Student: The target is an LXG domain-containing protein from Planococcus halotolerans: MTGLEELNKKLSDLQSNANSISGQNSVPLNELFTRKFMESNTKGFTDISSFFDASPFVLEKQEDLNSIPADELDIYVSKNTLFNSWKEMLSKAGSEWTVKQLGL

The starting nanobody, numbered sequentially, is: QVQLQESGGGLVQAGGSLRLSCAASGNTSNIILMGWYRQAPGKERELVASILNDGRTKYADSVKGRFTISRDNAKNTVYLQMNSLKPEDTAVYYCAALVFYDDDGDLSSLTYDLYWGQGTQVTVSS

Predicted complex (target, then binder):
């Protein structure tokens, strides 16, 4: 099941059934960080891959993001986006994702 | 974990008003959306009203103009002002919160949880 298909199922469960908090529910970054989001909120990037490729971080796979010290990631984000931290950037992307996926 | 505490339900005459409250506690820093759903006996749970962390709202067509959702950010509390109540509004009303996390050690995706309150009964008599 692709990330989008899994997400659509979980959203359907939200509307018709109770609580889905058992186990992890996740949205891949490439689905959160659309072209429109990146163009509107960053200084010259159109996708999340190019955003990290321009960074000082050595990332061979997506899980390597988890090794970046939080303060170093926040500095990179603050210099290259409208946000002061990675958490702020994720939160805004999540809000836009919620509007798109839940029809809000 | 986020915990939701609902209050304000009860019995009211048609045409009356009620105000529901839902206070969020726990790890509330990344609540993206709070809202109200309702379920009448034998019916599916339906969205009533929701409010995003940026203030955007959505209402079910059946309640537009009668219900107002609002949020007190300082108290992490959402309110549903229900005016001009009809017998058709009789249901259990559930508060819901959608929370995004970045602290489960996986920055390559956004983890989310959906939390529900236990529900509060609203009964509108004719």

Tutor: All the structures and outcomes here are computed, and none has been tested in an experiment.

Student: What does L98Q+D102V do in the nanobody's CDR3?

Tutor: Predicted binding is about unchanged, so neither swap is kept. Q98 only grazes the target's T98, which the leucine rested against. V102 gives up a salt bridge to the target's K87 but still touches that lysine and adds L90. Gains and losses may cancel.

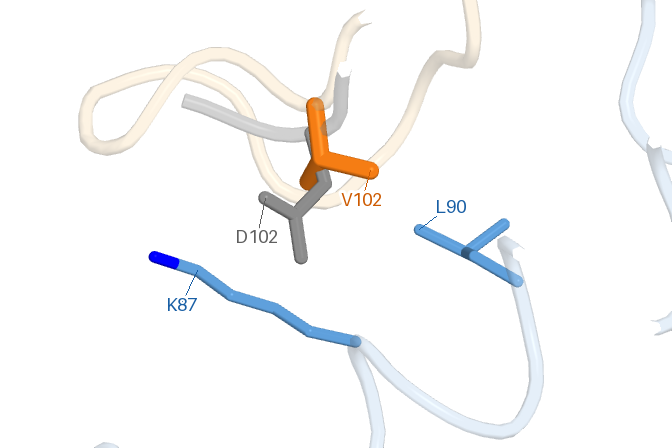
D102V beside the target's K87 and L90, with the old side chain gray, the new one orange and target residues blue. Only one of the repeated predictions is pictured each time, with dashes for its possible hydrogen bonds; the description keeps to bonds found in a majority of the models.

Student: And S109A, also in CDR3?

Tutor: It comes out level in the prediction and is dropped. Serine and alanine both merely brush the target's S26 to L29, so the hydroxyl seems to contribute little in this pose.

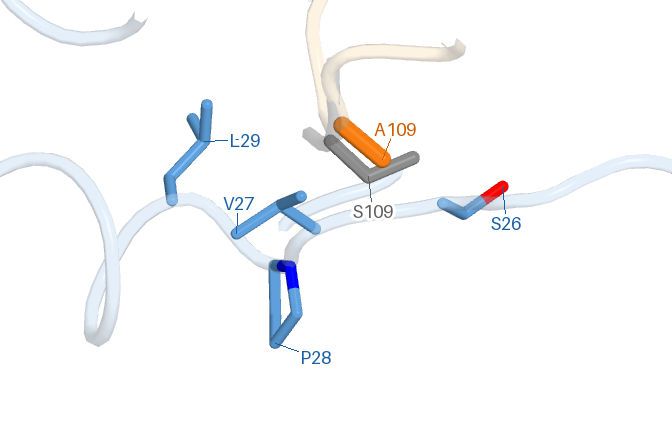
S109A with the target's S26, V27, P28 and L29.

Student: What about S50N in CDR2?

Tutor: The prediction hardly moves, and the starting design stays. The serine skims the target's L104 and the asparagine skims its L102, neither making a substantial contact.

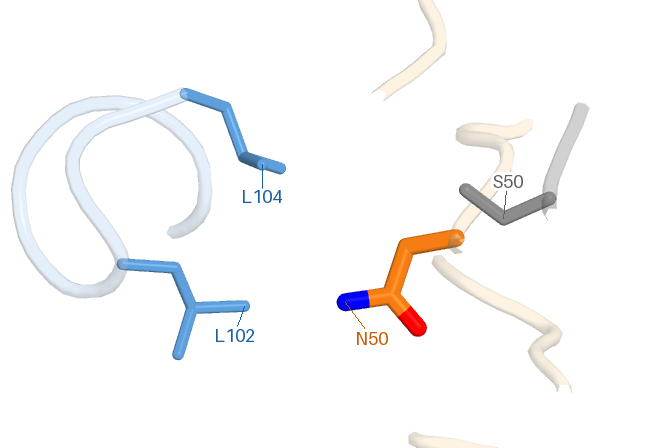
S50N with the target's L102 and L104.

Student: How does D102W fare?

Tutor: It is predicted to bind more tightly and becomes the best design so far. The salt bridge goes, and the tryptophan lies against the target's K87 and L90. Valine reached the same residues with no net gain, though alongside another swap. The broad ring probably covers the leucine and the lysine's hydrocarbon stem more fully.

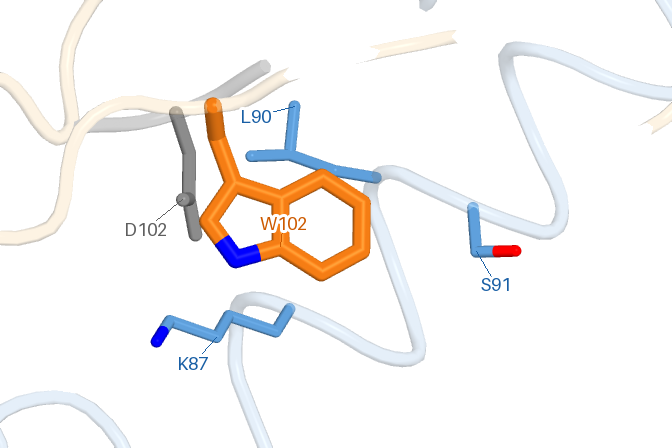
D102W with the target's K87, L90 and S91.

Student: With W102 in place, what does F100L+S108T+Y112L do in CDR3?

Tutor: This mutant comes out ahead in the prediction, and all three swaps carry forward. L100 keeps contact with the target's G94 but loses W97, while T108 touches its Q62 as serine did. Y112 lay against the target's L14, N25, V27 and W97 and made backbone hydrogen bonds with N25; L112 meets T98 instead.

The whole pose shifts. The binder's N30 gains a hydrogen bond to the target's S91, and its L33 and L47 reach the target's L7 and N8, while its R56 loses a salt bridge to E96. The smaller side chains may allow a better overall fit, but no single swap can take the credit.

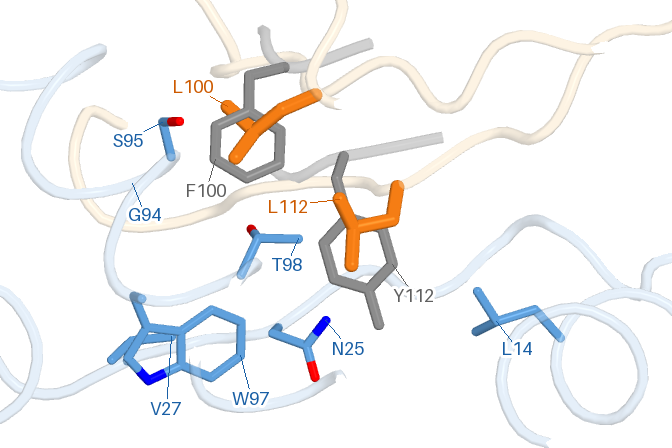
Y112L and F100L with the target's L14, N25, V27, G94, W97 and T98.

Student: What happens with T108E+L112S+L114D?

Tutor: It falls far behind in the prediction and is discarded. These CDR3 positions touched the target's Q62, T98 and Q15, respectively, and the mutant has no reliable placement from which to read new contacts. Replacing two leucines with polar residues while adding negative charge plausibly strips away useful packing.

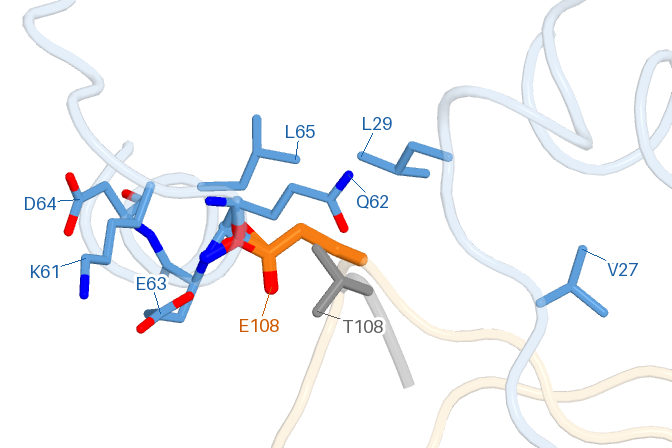
T108E with the target's V27, L29 and K61 to L65.

Student: And D113R, a charge reversal in CDR3?

Tutor: Predicted binding stays much the same, so it is not adopted. The aspartate only brushes the target's I21 and S22, and the arginine finds no lasting partner. Charge here seems to matter little.

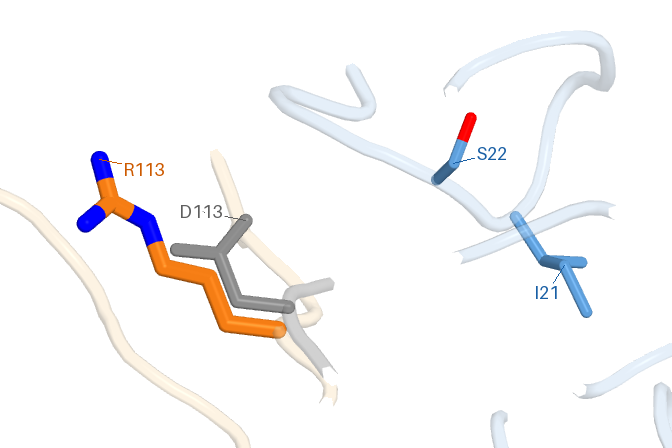
D113R with the target's I21 and S22.

Student: What comes of N30H+L98V+T111S?

Tutor: The mutant is predicted to bind much more weakly and is set aside. In the best design so far, CDR1's N30 hydrogen-bonds to the target's S91, L98 rests on its L11, and T111 skims its G23 and Q24. Losing that bond or shortening the leucine could hurt, but the new pose is too uncertain to tell.

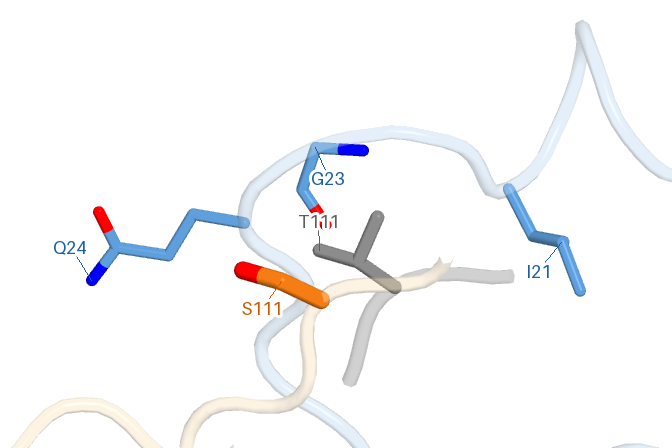
T111S with the target's I21, G23 and Q24.

Student: How about I32N+L110Q?

Tutor: It comes out far behind in the prediction, with no trustworthy pose, and is not kept. CDR1's I32 sat against the target's S95 and T98, and CDR3's L110 paired its backbone with the target's N25. Both swaps replace hydrocarbon with an amide, which is costly to bury without hydrogen-bond partners. Either could be responsible.

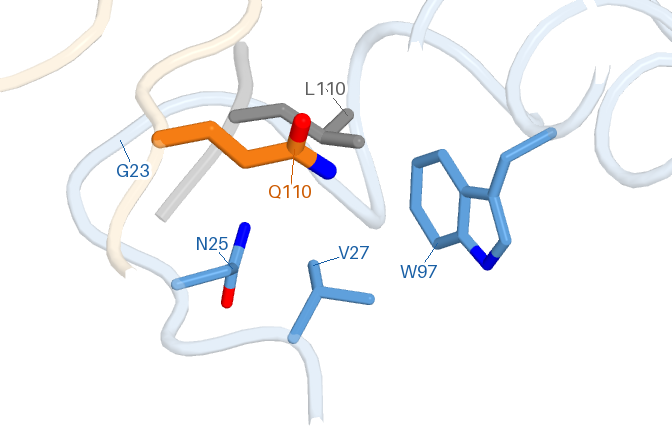
L110Q with the target's G23, N25, V27 and W97.

Student: What if L100F restores the original phenylalanine?

Tutor: It is predicted to bind more weakly, so leucine stays. L100 touches the target's G94, whereas the ring spreads across S91, G94 and S95. Elsewhere, the binder's K58 loses the target's L104. Despite touching more residues, the ring may hold the nanobody at a less favorable angle against this helix.

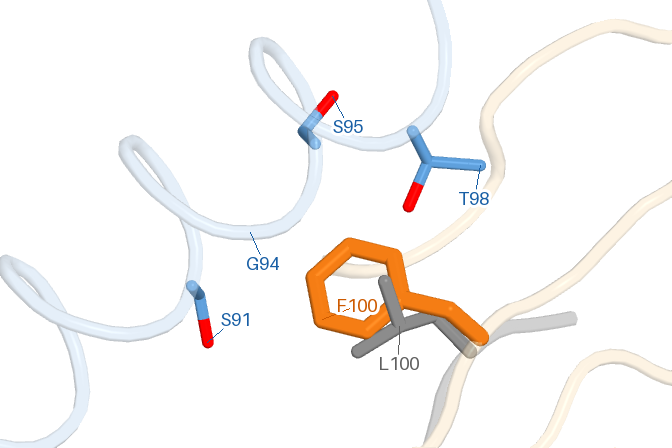
L100F with the target's S91, G94, S95 and T98.

Student: What does Y59R+L110E+T111K give?

Tutor: Predicted binding is far weaker, and the mutant is dropped. CDR2's Y59 only grazed the target's L4, as T111 did its G23 and Q24, while L110 paired with the backbone of its N25. Placing a charge at that close contact is a plausible cause, but with three swaps and no dependable pose, this remains an inference.

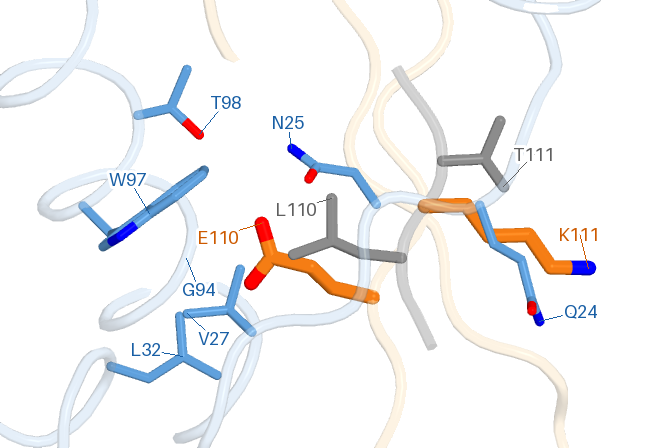
L110E and T111K with the target's Q24, N25, V27 and W97.

Student: And K58M+G105K?

Tutor: The pair comes out ahead in the prediction and joins the best design so far. In CDR2, M58 keeps the lysine's contacts with the target's L4 and L104 and adds G3. The binder's R56 also gains a hydrogen bond to the backbone of the target's L104. CDR3's position 105 only brushes the target's N66, before and after. An uncharged, flexible methionine should suit those leucines, though its effect is not isolated.

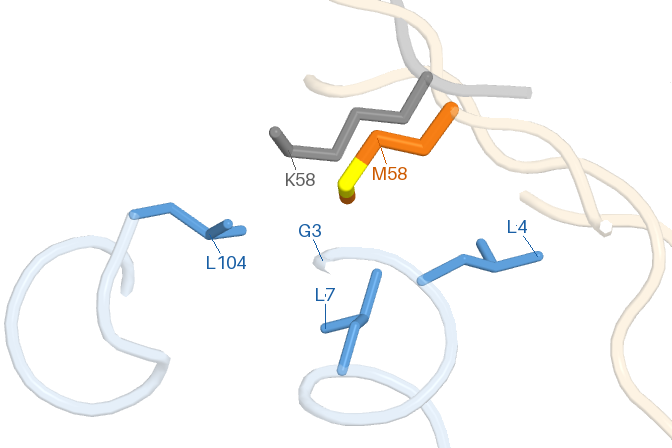
K58M with the target's G3, L4, L7 and L104.

Student: What about M58K+L112Y, which brings back two starting residues?

Tutor: It is predicted to bind much more weakly, so M58 and L112 remain. The methionine lay against the target's G3, L4 and L104, and the leucine against its L14 and T98. The mutant cannot be placed with confidence. Both restored residues made contacts in the starting design, so their fit probably depends on the surrounding swaps and the pose.

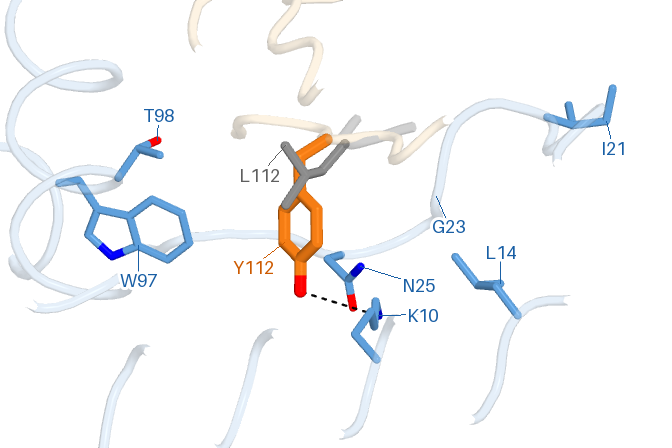
L112Y with the target's L14, I21, N25, W97 and T98.

Student: How does N53Y+L107H do?

Tutor: Tighter binding is predicted, and both swaps carry forward. In CDR2, Y53 trades a hydrogen bond to the target's S95 for packing against S95 and V99. In CDR3, H107 keeps the backbone hydrogen bond to the target's N66, nestles against its L65 and W86, and hydrogen-bonds to W86. The binder's T108 also gains backbone pairing with the target's V27. Both rings offer a flat surface along with a polar group, and either may supply the gain.

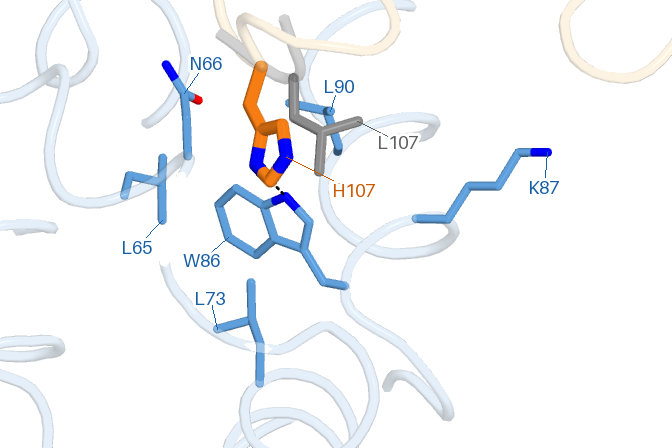
L107H with the target's L65, N66, L73 and W86.

Student: What is the effect of S109T+L114A?

Tutor: It comes out behind in the prediction and is not retained. S109 now hydrogen-bonds to the target's Q24, whereas threonine touches it without the bond. A114 loses the leucine's light contact with the target's L11 and Q15, and the binder's framework Y37 loses a hydrogen bond to N8. Serine may matter more here than in the starting pose, although the alanine could share the blame.

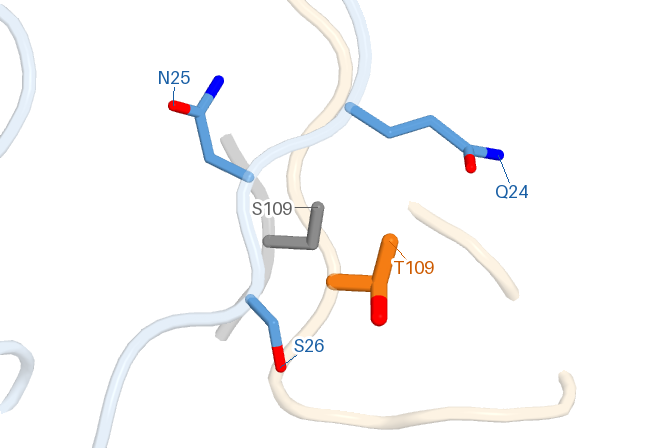
S109T with the target's Q24, N25 and S26.

Student: And L110Q+D113R?

Tutor: This mutant is predicted to bind more weakly and is left out. Q110 keeps the backbone pairing with the target's N25 and the contact with W97, but loses the leucine's packing against N25 and V27. R113 just skims the target's S22. Since D113R alone was neutral earlier, the lost packing is the likelier cause.

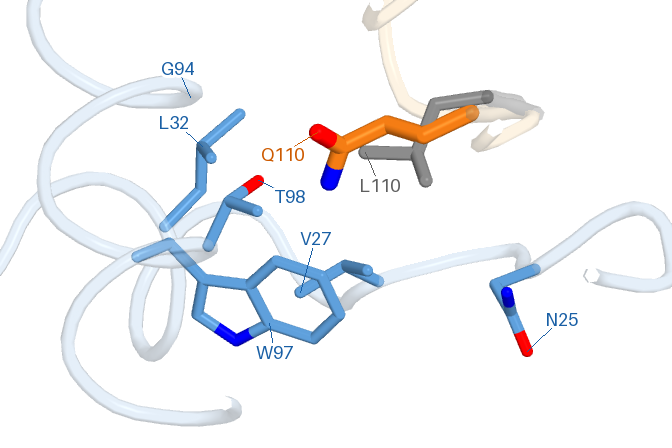
L110Q with the target's N25, V27 and W97.

Student: What does T111K+D113R do?

Tutor: It falls behind in the prediction, leaving the best design so far unchanged. T111 grazed the target's G23; K111 leans on its Q24, and R113 brushes its I21. Elsewhere, the binder's N30 loses its hydrogen bond to the target's S95, and K105 loses a backbone bond to N66. The local contacts do not explain the drop, though the lysine may disturb how the loop sits.

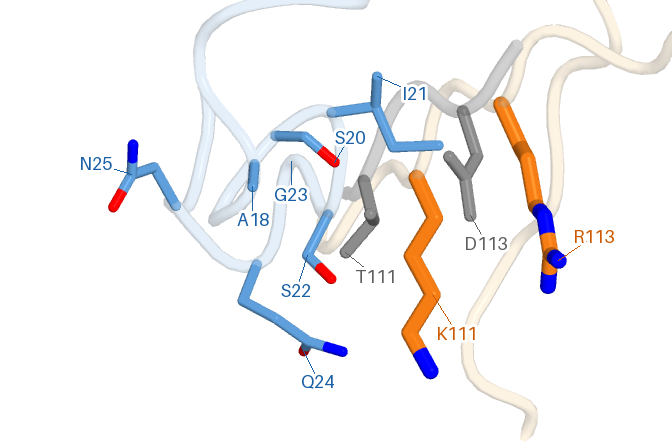
T111K and D113R with the target's I21, G23, Q24 and N25.

Student: Which design is best overall?

Tutor: The one carrying N53Y+K58M+F100L+D102W+G105K+L107H+S108T+Y112L. It is predicted to bind far more tightly than the start, with moderate confidence in the modelled interface.

Its sequence is: QVQLQESGGGLVQAGGSLRLSCAASGNTSNIILMGWYRQAPGKERELVASILYDGRTMYADSVKGRFTISRDNAKNTVYLQMNSLKPEDTAVYYCAALVLYWDDKDHTSLTLDLYWGQGTQVTVSS

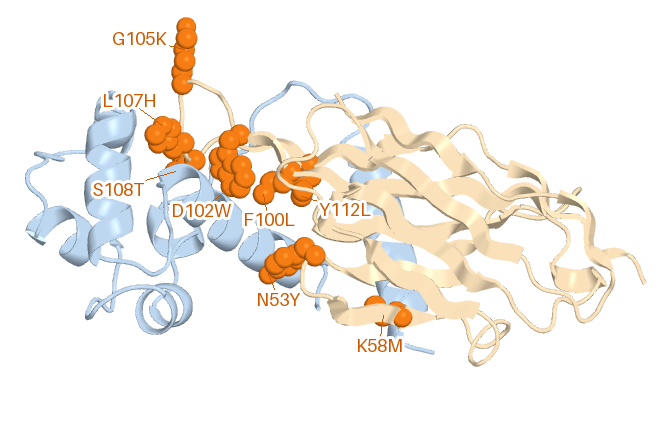
The final complex, with the target pale blue, the binder pale orange and side chains that differ from the start as orange spheres.

Student: So what does this target want from a binder?

Tutor: The predictions favor mostly uncharged packing against its helices. On the target's L90 to V99 stretch, that means a broad tryptophan at binder position 102 and leucine rather than phenylalanine at 100, the two choices supported by single swaps. I32, Y53 and L112 cover more of that stretch. The binder's L33, L47, M58 and L98 supply nonpolar side chains for the target's L4, L7, L11 and L14, with M58 also reaching L104.

They also favor a CDR3 that pairs with the target's loop backbone, T108 with V27 and L110 with N25, while leucine at 110 covers V27 and W97. Polar side chains fit where they have partners: the binder's H107 with the target's W86, S109 with Q24, and N30 with S91 and S95.

Going by the predictions, avoid polar replacements for the binder's I32, L110 and L112, lysine at 111, and restoring K58 and Y112 together, bearing in mind that these were all tried in combinations. Binder positions 50 and 113 made little difference when changed alone.